The target was a YlxR domain-containing protein from Bacillota, and the sequence used may represent a single domain of it. The binder was an antibody Fv, with VH and VL each numbered sequentially along the chain shown.

Target sequence: MKEKPLRLDCVNNIRKEKDSLLRIVLTPSGTVEVDPTGKMNGRGAYLTPDTQTLEKAIKTKRLEKTLGVVIDEKVYQKIRRYLVD

Starting design: VH: QVQLQQSGAELVKPGASVKLSCKASGYTFTSHDMQWVKQRPGQGLEWIGEIYPGNGDTNYNQKFKGKATLTVDTSSSTAYMQLSSLTSEDSAVYYCANLKTPAAYWGQGTTLTVSS VL: DVVMTQTPLSLPVSLGDQASISCRSSQSLKPKLAARLLHWYLQKPGQSPKLLIYKASNRASGVPDRFSGSGSGTDFTLKISRVEAEDLGVYFCSQRSIDAITFGGGTKLEIK

The two are predicted to dock like this:
Amino acid sequence: MKEKPLRLDCVNNIRKEKDSLLRIVLTPSGTVEVDPTGKMNGRGAYLTPDTQTLEKAIKTKRLEKTLGVVIDEKVYQKIRRYLVD
Amino acid sequence: QVQLQQSGAELVKPGASVKLSCKASGYTFTSHDMQWVKQRPGQGLEWIGEIYPGNGDTNYNQKFKGKATLTVDTSSSTAYMQLSSLTSEDSAVYYCANLKTPAAYWGQGTTLTVSS
Amino acid sequence: DVVMTQTPLSLPVSLGDQASISCRSSQSLKPKLAARLLHWYLQKPGQSPKLLIYKASNRASGVPDRFSGSGSGTDFTLKISRVEAEDLGVYFCSQRSIDAITFGGGTKLEIK
């Protein structure tokens, strides 16, 4: 695989290689999950896994707007544990 | 300079509890998870769990649920781990650590000996 | 649960040899994310572990350039181009998962 698909970082509104982004999924059962494999069923949103992006996501609620649901603080704490900066 | 200063060696009897401490300095304590790691003599590293001091949220290795309890005191920048119902299997060196890259910091370790 | 498998468990070397240590993860993260969550530590005798390589390939501050890391996906490698006496100790990989940080079992680098 020489080419990598791009996805929108919904928080920073910029397209990046999918492999560099963290996927957050709204599952068919209605739960919001952190999906570091990219293989979970559901509607996905992507963000750059760094501190600045997470803080912006919390402040602006961009993940909630993108997924169409309220996101529990526990999910944001799980995202924090995947930050790579 | 970042430092994680751990409490001194403990010698305890089976069935007791012990509370180990880890005082952090040199970084914003409330902004980083604190990790706890077990190392038995001649053995590898075993992750116990983590606590985020900013909100007290914990995440435990399933193997240590019921054994370890993680807390923090943000006013003193100190993390604590209580180990309950001690057995000889709990004899080990215990580390606190801040494992965030690009730098990771480990405490010096606390030796716990559980002796009947 | 995620398992990190390190090989070999013991690596006897002569000073000046090249050494190679493998770490394999049981979780199938996206290749770049997997690499960004994969780190290597060295624990010298009587000391706490210290960060050696972070995000699969970046040397921590003060780490000599004879250390290099590579890999993505599930397979990662640490190489030492010429082993020196100060390199002896136990090497551990680690990787973040959803519910845990998992360490490899360790590789003891020792003089044969």
């Amino acid at each position: 695989m020489k080419e990598k698909p791009l996805r929108l970082d919904c928080v920073n509104n910029i397209r990046k290689e999918k492999d560099s982004l963290l996927r957050i999924v709204l599952t068919p059962s209605g739960t919001v999950e952190v999906d570091p494999t990219g293989k979970m069923n559901g509607r996905g949103a992507y963000l750059t896994p760094d501190t600045q992006t997470l803080e912006k996501a919390i402040k602006t609620k961009r993940l909630e707007k993108t997924l169409g649901v309220v996101i529990d603080e526990k999910v944001y704490q799980k995202i924090r544990r995947y930050l790579v900066d | 300079q970042v430092q994680l200063q751990q409490s001194g060696a403990e010698l305890v009897k089976p069935g007791a509890s012990v509370k180990l401490s880890c005082k952090a300095s040199g970084y914003t304590f409330t902004s980083h998870d604190m990790q706890w790691v077990k190392q038995r003599p001649g053995q590898g590293l075993e992750w116990i769990g983590e606590i985020y001091p900013g909100n007290g949220d914990t995440n435990y290795n399933q193997k240590f649920k019921g054994k370890a309890t993680l807390t923090v005191d943000t006013s003193s920048s100190t993390a604590y781990m209580q180990l309950s119902s001690l057995t000889s299997e709990d004899s080990a060196v215990y580390y606190c650590a801040n494992l965030k890259t690009p730098a990771a910091y480990w405490g010096q370790g606390t030796t716990l000996t559980v002796s009947s | 649960d995620v398992v990190m498998t390190q090989t070999p468990l013991s690596l006897p070397v002569s000073l000046g040899d090249q050494a190679s240590i493998s770490c394999r993860s049981s979780q199938s993260l996206k290749p770049k994310l997997a690499a960004r969550l994969l780190h290597w530590y060295l624990q010298k005798p009587g000391q706490s572990p210290k960060l050696l390589i972070y995000k699969a390939s970046n040397r921590a501050s003060g780490v000599p350039d004879r250390f290099s890391g590579s890999g993505s996906g599930t397979d990662f490698t640490l190489k030492i181009s010429r082993v020196e006496a100060e390199d002896l100790g136990v090497y551990f990989c680690s990787q973040r998962s959803i519910d845990a940080i998992t360490f490899g079992g360790g590789t003891k680098l020792e003089i044969k």

The site on the target comprised a helical face running from K74 to Y82, the tail at V84 and D85, the segment from E17 to L22, and the loop from P36 to K39, with E33 and P49 also included. In the starting design, VH lay mainly against the helix, while VL reached from the end of that helix across the other elements.

All structures and binding changes described here were computational predictions, not experimental observations. Each candidate carried one substitution and was compared with the reference, meaning the best design up to that point.

## Candidate 1: VL R96S

Upon VL R96S, the complex was predicted to form far less readily. In CDR-L3, R96 had packed against target R81 and Y82 and hydrogen-bonded to the R81 backbone, despite their like charges. Serine is probably too short to do either, although the variant could not be placed reliably enough to check. The starting design remained the reference.

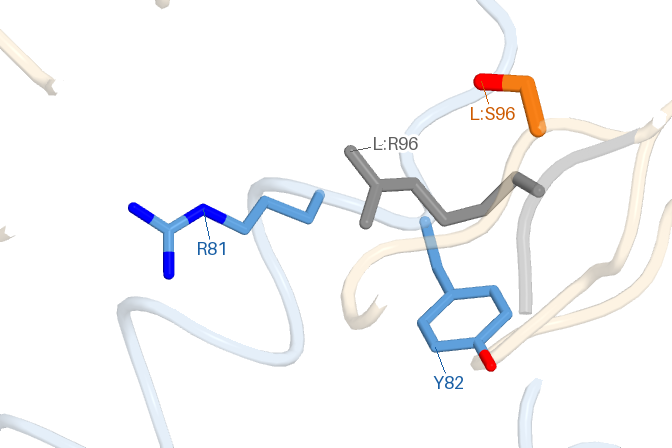
VL R96S, overlaid on the earlier design's pose near target R81 and Y82, with the old side chain gray, the new one orange and target residues blue. The close-ups each come from a single predicted structure, whose polar contacts are dashed; only those that persist from model to model count as bonds in the text.

## Candidate 2: VH E50F

For predicted binding to the target, VH E50F was very harmful. The CDR-H2 glutamate had lain against target R81 and formed a salt bridge with it. No dependable binding geometry emerged for phenylalanine, which plausibly left the arginine short of a countercharge while adding bulk beside it. E50 was retained.

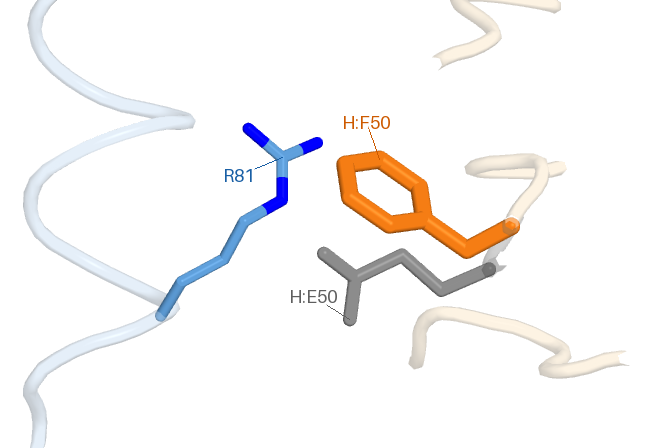
VH E50F beside target R81.

## Candidate 3: VL R36M

According to the prediction, the VL R36M variant bound about as well as the reference. R36, in CDR-L1, had hydrogen-bonded to the backbone of target S20 and packed against V84. Methionine touched both residues without the hydrogen bond, and VL I98 gained contact with target V34. The bond to S20 thus appeared dispensable, but the substitution was not carried forward.

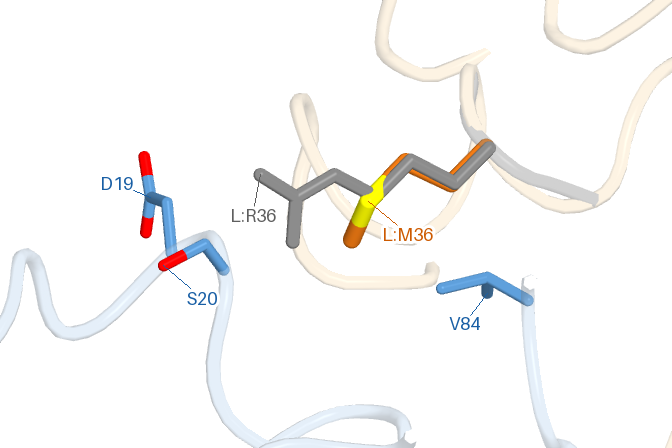
VL R36M with target D19, S20 and V84.

## Candidate 4: VH E50R

With VH E50R introduced, the computed affinity fell sharply. The substitution replaced the acidic partner of target R81 with a positive charge, and the resulting complex was too uncertain to interpret. Together with the phenylalanine result, this suggested a need for a compact, negatively charged side chain here. The reference was unchanged.

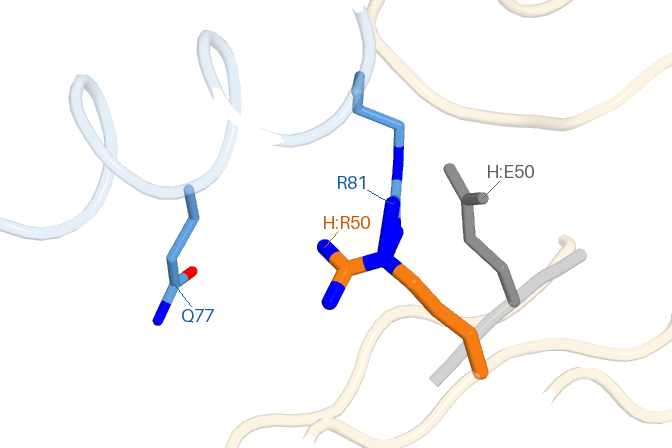
VH E50R near target Q77 and R81.

## Candidate 5: VH D57S

After VH D57S, the predicted affinity was about the same. D57, in CDR-H2, had formed salt bridges with target K74 and R81. Serine lost these but preserved the packing against Q77 and the backbone hydrogen bond to R81. Elsewhere, VL R36 shifted from target V84 to P49, and VL K30 approached the like-charged target K18. The salt bridges seemed expendable in this background, although the reference kept D57.

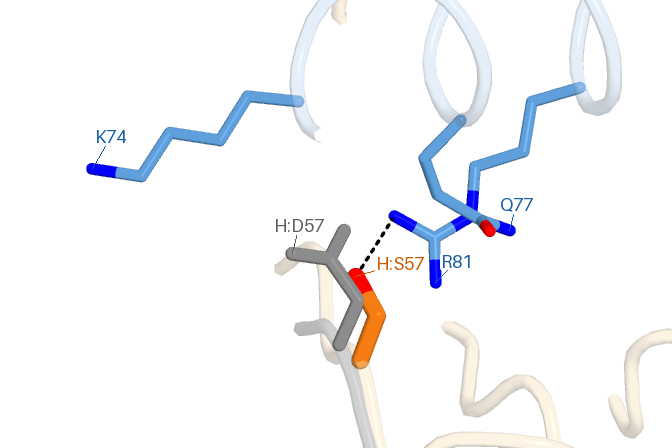
VH D57S with target K74, Q77 and R81.

## Candidate 6: VH N59Y

Upon VH N59Y, the modelled complex formed less readily. N59, also in CDR-H2, had only grazed target R81, so there was little direct contact to lose. The tyrosine variant had no well-defined placement on the target. Crowding near R81 by the large ring was one possible cause, and the substitution was dropped.

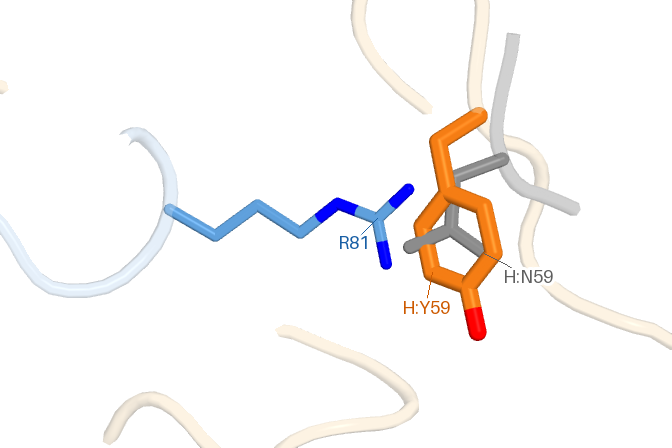
VH N59Y beside target R81.

## Candidate 7: VL R96M

VL R96M was predicted to be highly detrimental to binding. Methionine offers much of arginine's length for packing against target R81 and Y82, but cannot donate a side-chain hydrogen bond to the R81 backbone. As with serine, the bound arrangement was uncertain. The two results suggested that the guanidinium group mattered as well as reach, and R96 stayed.

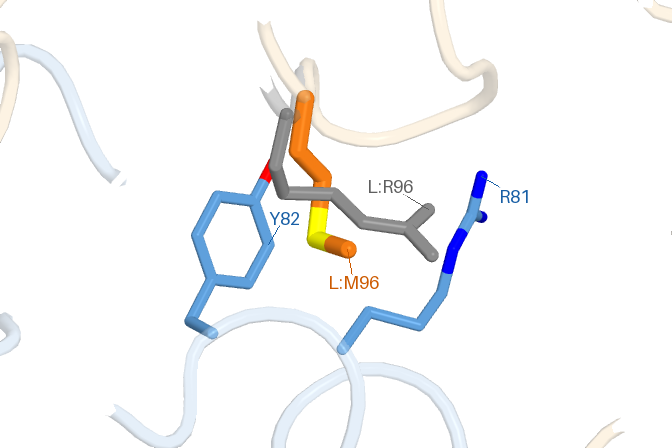
VL R96M near target R81 and Y82.

## Candidate 8: VL I98N

According to the prediction, the VL I98N variant bound better than the reference. In CDR-L3, asparagine gave up isoleucine's packing against target P36 but kept the backbone hydrogen bond to Y82.

The surrounding interface also changed. VH D33 gained a salt bridge with target R80, VL Q27 met target T37, and VL D99 met target K78. VL R96 no longer made a close like-charge approach to target R81, while VL S97 lost its backbone bond to Y82. The smaller, polar residue may have let the Fv settle more favorably against the helix. This candidate became the reference.

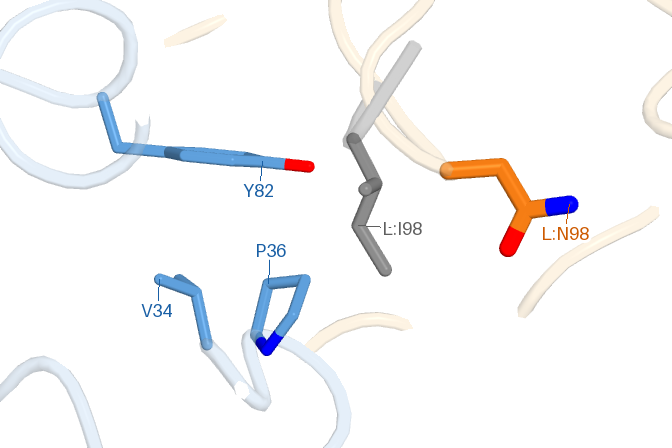
VL I98N with target V34, P36 and Y82.

## Candidate 9: VL Q27L

With VL Q27L introduced, the predicted affinity held steady. Leucine rested against target T37 as the CDR-L1 glutamine had, while VL K30 lost contact with that threonine. The position appeared to accept either a polar or a nonpolar residue of this size. Q27 remained in the reference.

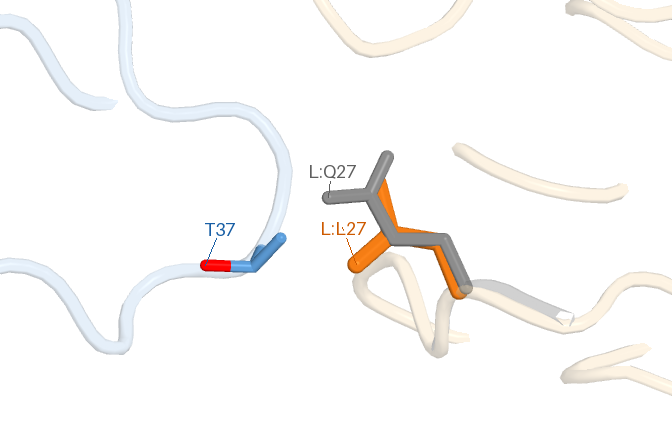
VL Q27L beside target T37.

## Candidate 10: VL R36K

After VL R36K, the computed affinity was higher. Lysine retained the packing against target V84 and lost the hydrogen bond to the S20 backbone, so the contacts did not explain the gain. Because methionine had been neutral in the earlier background, a slender chain that kept its positive charge may have suited the position best. The substitution joined I98N in the new reference.

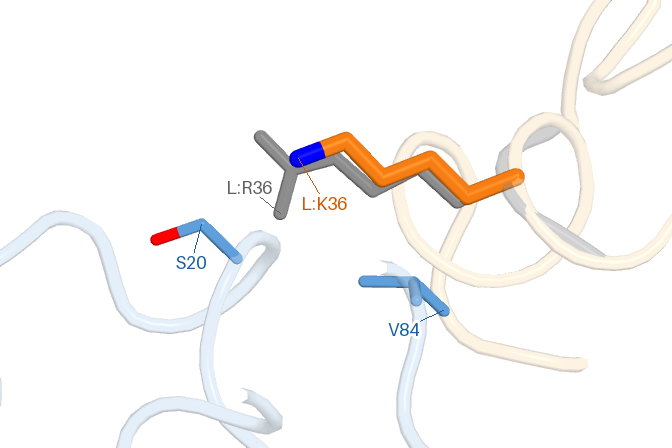
VL R36K with target S20 and V84.

## Candidate 11: VL K30N

Upon VL K30N, the complex was predicted to form much more readily. K30, in CDR-L1, had packed against target K18, D19 and T37 and hydrogen-bonded to the K18 backbone. Asparagine bonded to the backbone of L21 instead, keeping the contact with D19 and the main-chain hydrogen bond with P36. The adjacent VL P31 also came to rest on target D19.

The short amide probably seated the loop more snugly, and it removed a positive charge from beside target K18. This candidate, carrying VL K30N, R36K and I98N, became the reference.

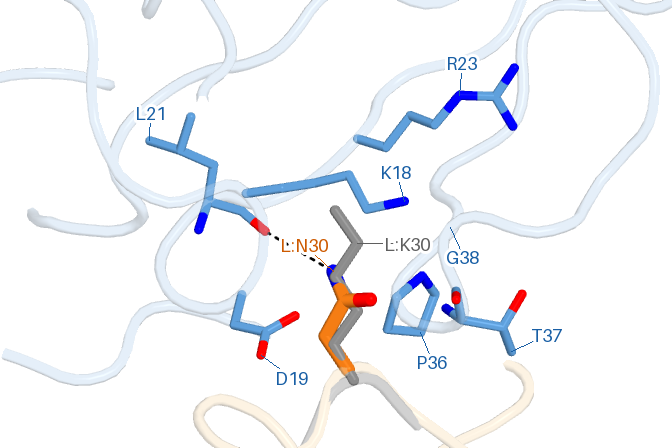
VL K30N among target K18, D19, L21, P36 and T37.

## Candidate 12: VL L33F

For modelled binding, VL L33F was severely harmful. The CDR-L1 leucine had packed against target L22 and P36, and phenylalanine extended this to P49, Y82 and V84. However, VL N30 lost its bond to target L21, VL P31 left target D19, and VL D99 lost its salt bridge with target K78. The ring apparently filled more of the hydrophobic patch at the cost of displacing its neighbors. L33 was retained.

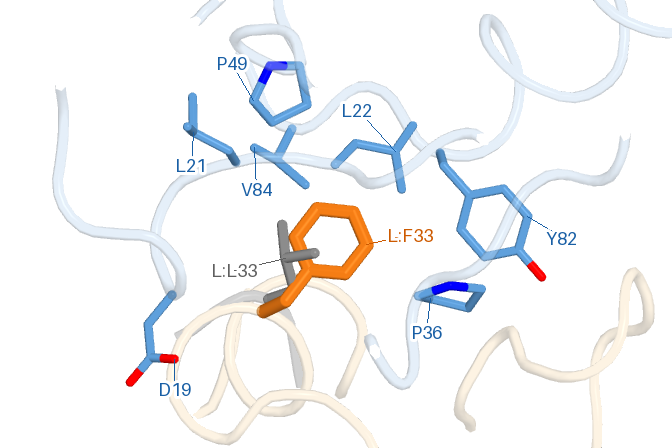
VL L33F among target L22, P36, P49, Y82 and V84.

## Candidate 13: VL S28Q

The VL S28Q variant was predicted to bind much like the reference. Both serine and glutamine only brushed target T37 and K39, consistent with a peripheral position in CDR-L1. VL K55 gained packing against target V84 without evident benefit, and the substitution was not adopted.

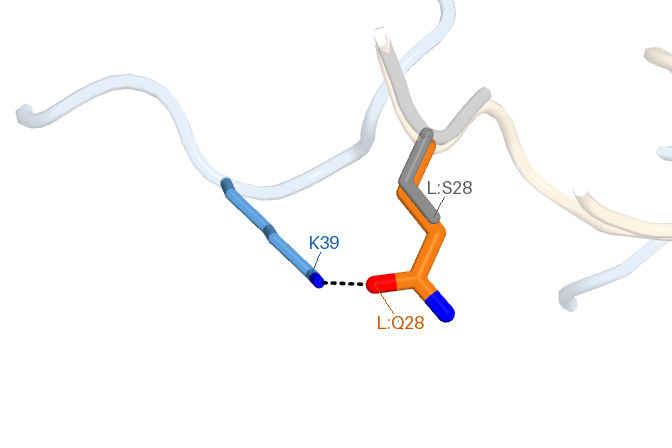
VL S28Q near target K39.

## Candidate 14: VH N55I

With VH N55I introduced, the computed affinity fell. In the reference, this CDR-H2 asparagine made only marginal contact with target Q77, whereas isoleucine packed against E73. VH Y52 and VL K55 gained packing, but VH D57 lost its backbone bond to target R81, and VL R96 moved close to that arginine's charge. A branched hydrophobic residue may have fitted this polar edge poorly and shifted the loop. N55 was kept.

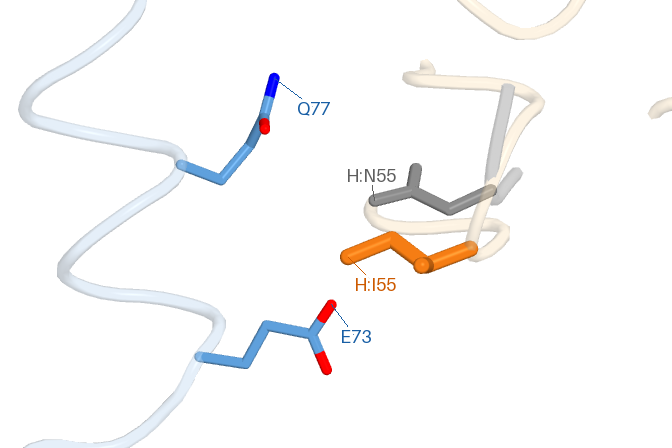
VH N55I with target E73 and Q77.

## Candidate 15: VL D99P

After VL D99P, the predicted affinity was far lower. Although close to the like-charged target E33, the CDR-L3 aspartate had packed and formed a salt bridge with K78, and its backbone had hydrogen-bonded to Y82. Proline kept only a glancing contact with Y82, and new packing of VL N98 against target P36 did not compensate. Loss of the charge, loss of the backbone NH and a stiffer loop could each have contributed. The reference stood.

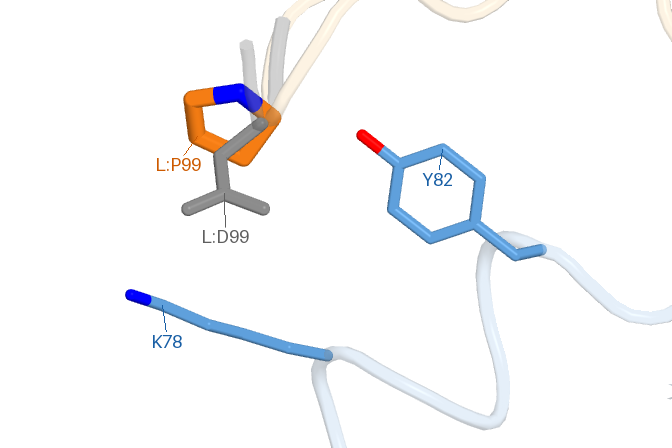
VL D99P with target K78 and Y82.

## Candidate 16: VH D57W

Upon VH D57W, the modelled complex formed far less readily. Tryptophan spread over target E73, K74 and Q77 and kept the backbone bond to R81, but lost the salt bridges to K74 and R81. VH Y52 gained contact with target Q77, while the VH D33 salt bridge to target R80 and the VH T58 backbone bond to target K74 disappeared. Since serine had been tolerated earlier, displacement by the bulky ring seemed a likelier cause than charge loss alone. The substitution was discarded.

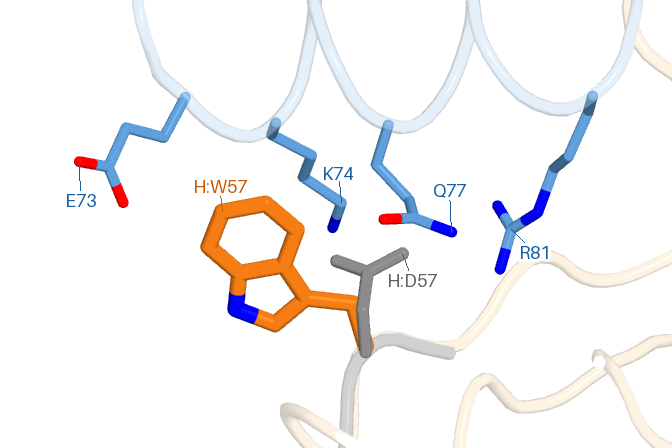
VH D57W with target E73, K74, Q77 and R81.

## Candidate 17: VH D57T

VH D57T was predicted to be very harmful to binding. Of aspartate's contacts, threonine preserved only the packing against target Q77. VH D33 and T58 again lost their bonds to target R80 and K74, VH Y52 moved from target R80 to Q77, and VL R96 approached the charge of target R81.

Unlike serine, threonine also lost the backbone bond to R81, perhaps because of its β-branching. Alternatively, the newer reference may have depended more on aspartate, as serine was tested only in the starting design. D57 was retained.

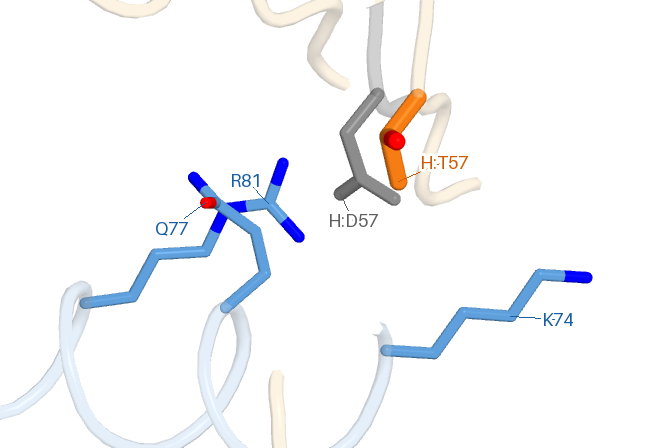
VH D57T with target K74, Q77 and R81.

## Candidate 18: VH N59R

According to the prediction, the VH N59R variant bound far worse than the reference. Where asparagine had scarcely reached target R81, arginine placed a like charge next to it. VH Y52 shifted from target R80 to Q77, and VH D33 and T58 lost their bonds to target R80 and K74. Taken with the tyrosine result, this suggested limited room for large side chains, compounded here by repulsion. The reference was unchanged.

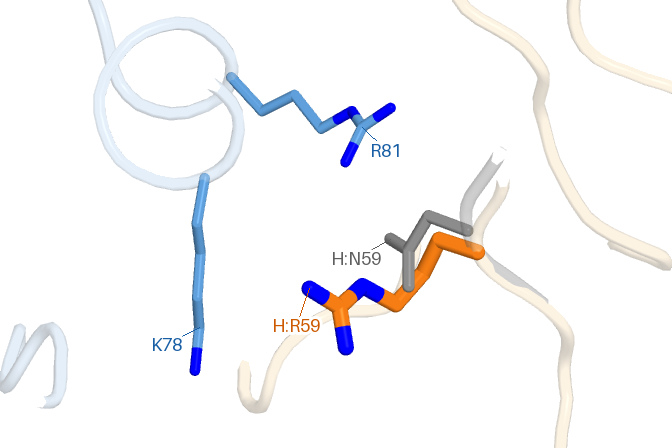
VH N59R near target K78 and R81.

## Final design and interface preferences

The best design was candidate 11, which combined VL K30N, R36K and I98N with an unaltered VH. It was predicted to bind far better than the starting design, and its interface was modelled with confidence.

Final design: VH: QVQLQQSGAELVKPGASVKLSCKASGYTFTSHDMQWVKQRPGQGLEWIGEIYPGNGDTNYNQKFKGKATLTVDTSSSTAYMQLSSLTSEDSAVYYCANLKTPAAYWGQGTTLTVSS VL: DVVMTQTPLSLPVSLGDQASISCRSSQSLNPKLAAKLLHWYLQKPGQSPKLLIYKASNRASGVPDRFSGSGSGTDFTLKISRVEAEDLGVYFCSQRSNDAITFGGGTKLEIK

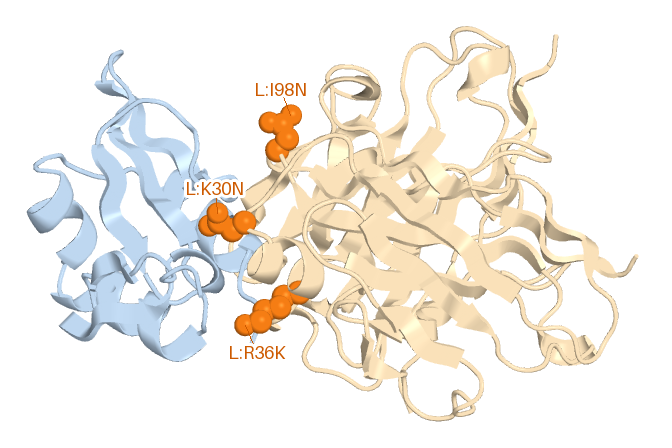
The whole final complex, with the target pale blue, the binder pale orange and side chains that differ from the start as orange spheres.

The predictions favored acidic residues facing the target's basic helix: VH E50 at R81, VH D33 at R80 and R81, VH D57 at K74 and R81, and VL D99 at K78. D33 was never varied, and serine could replace D57 in the starting design. The exception to this charge pattern was VL R96, where arginine was preferred, apparently for its packing and its hydrogen bond to the target R81 backbone.

Elsewhere, the predictions favored a short amide at VL 30 to reach the target L21 backbone, asparagine over isoleucine at VL 98, lysine at VL 36 against target V84, and leucine at VL 33 against target L22 and P36. VL 27 and 28 tolerated the substitutions tried.

The changes to avoid, on these predictions, were loss of VH E50 or VL R96, added positive charge beside target R81, large side chains at VH 57 or 59, β-branched residues at VH 55 or 57, proline at VL 99 and an aromatic ring at VL 33. Added packing was not favored when it came at the expense of the surrounding hydrogen bonds and salt bridges.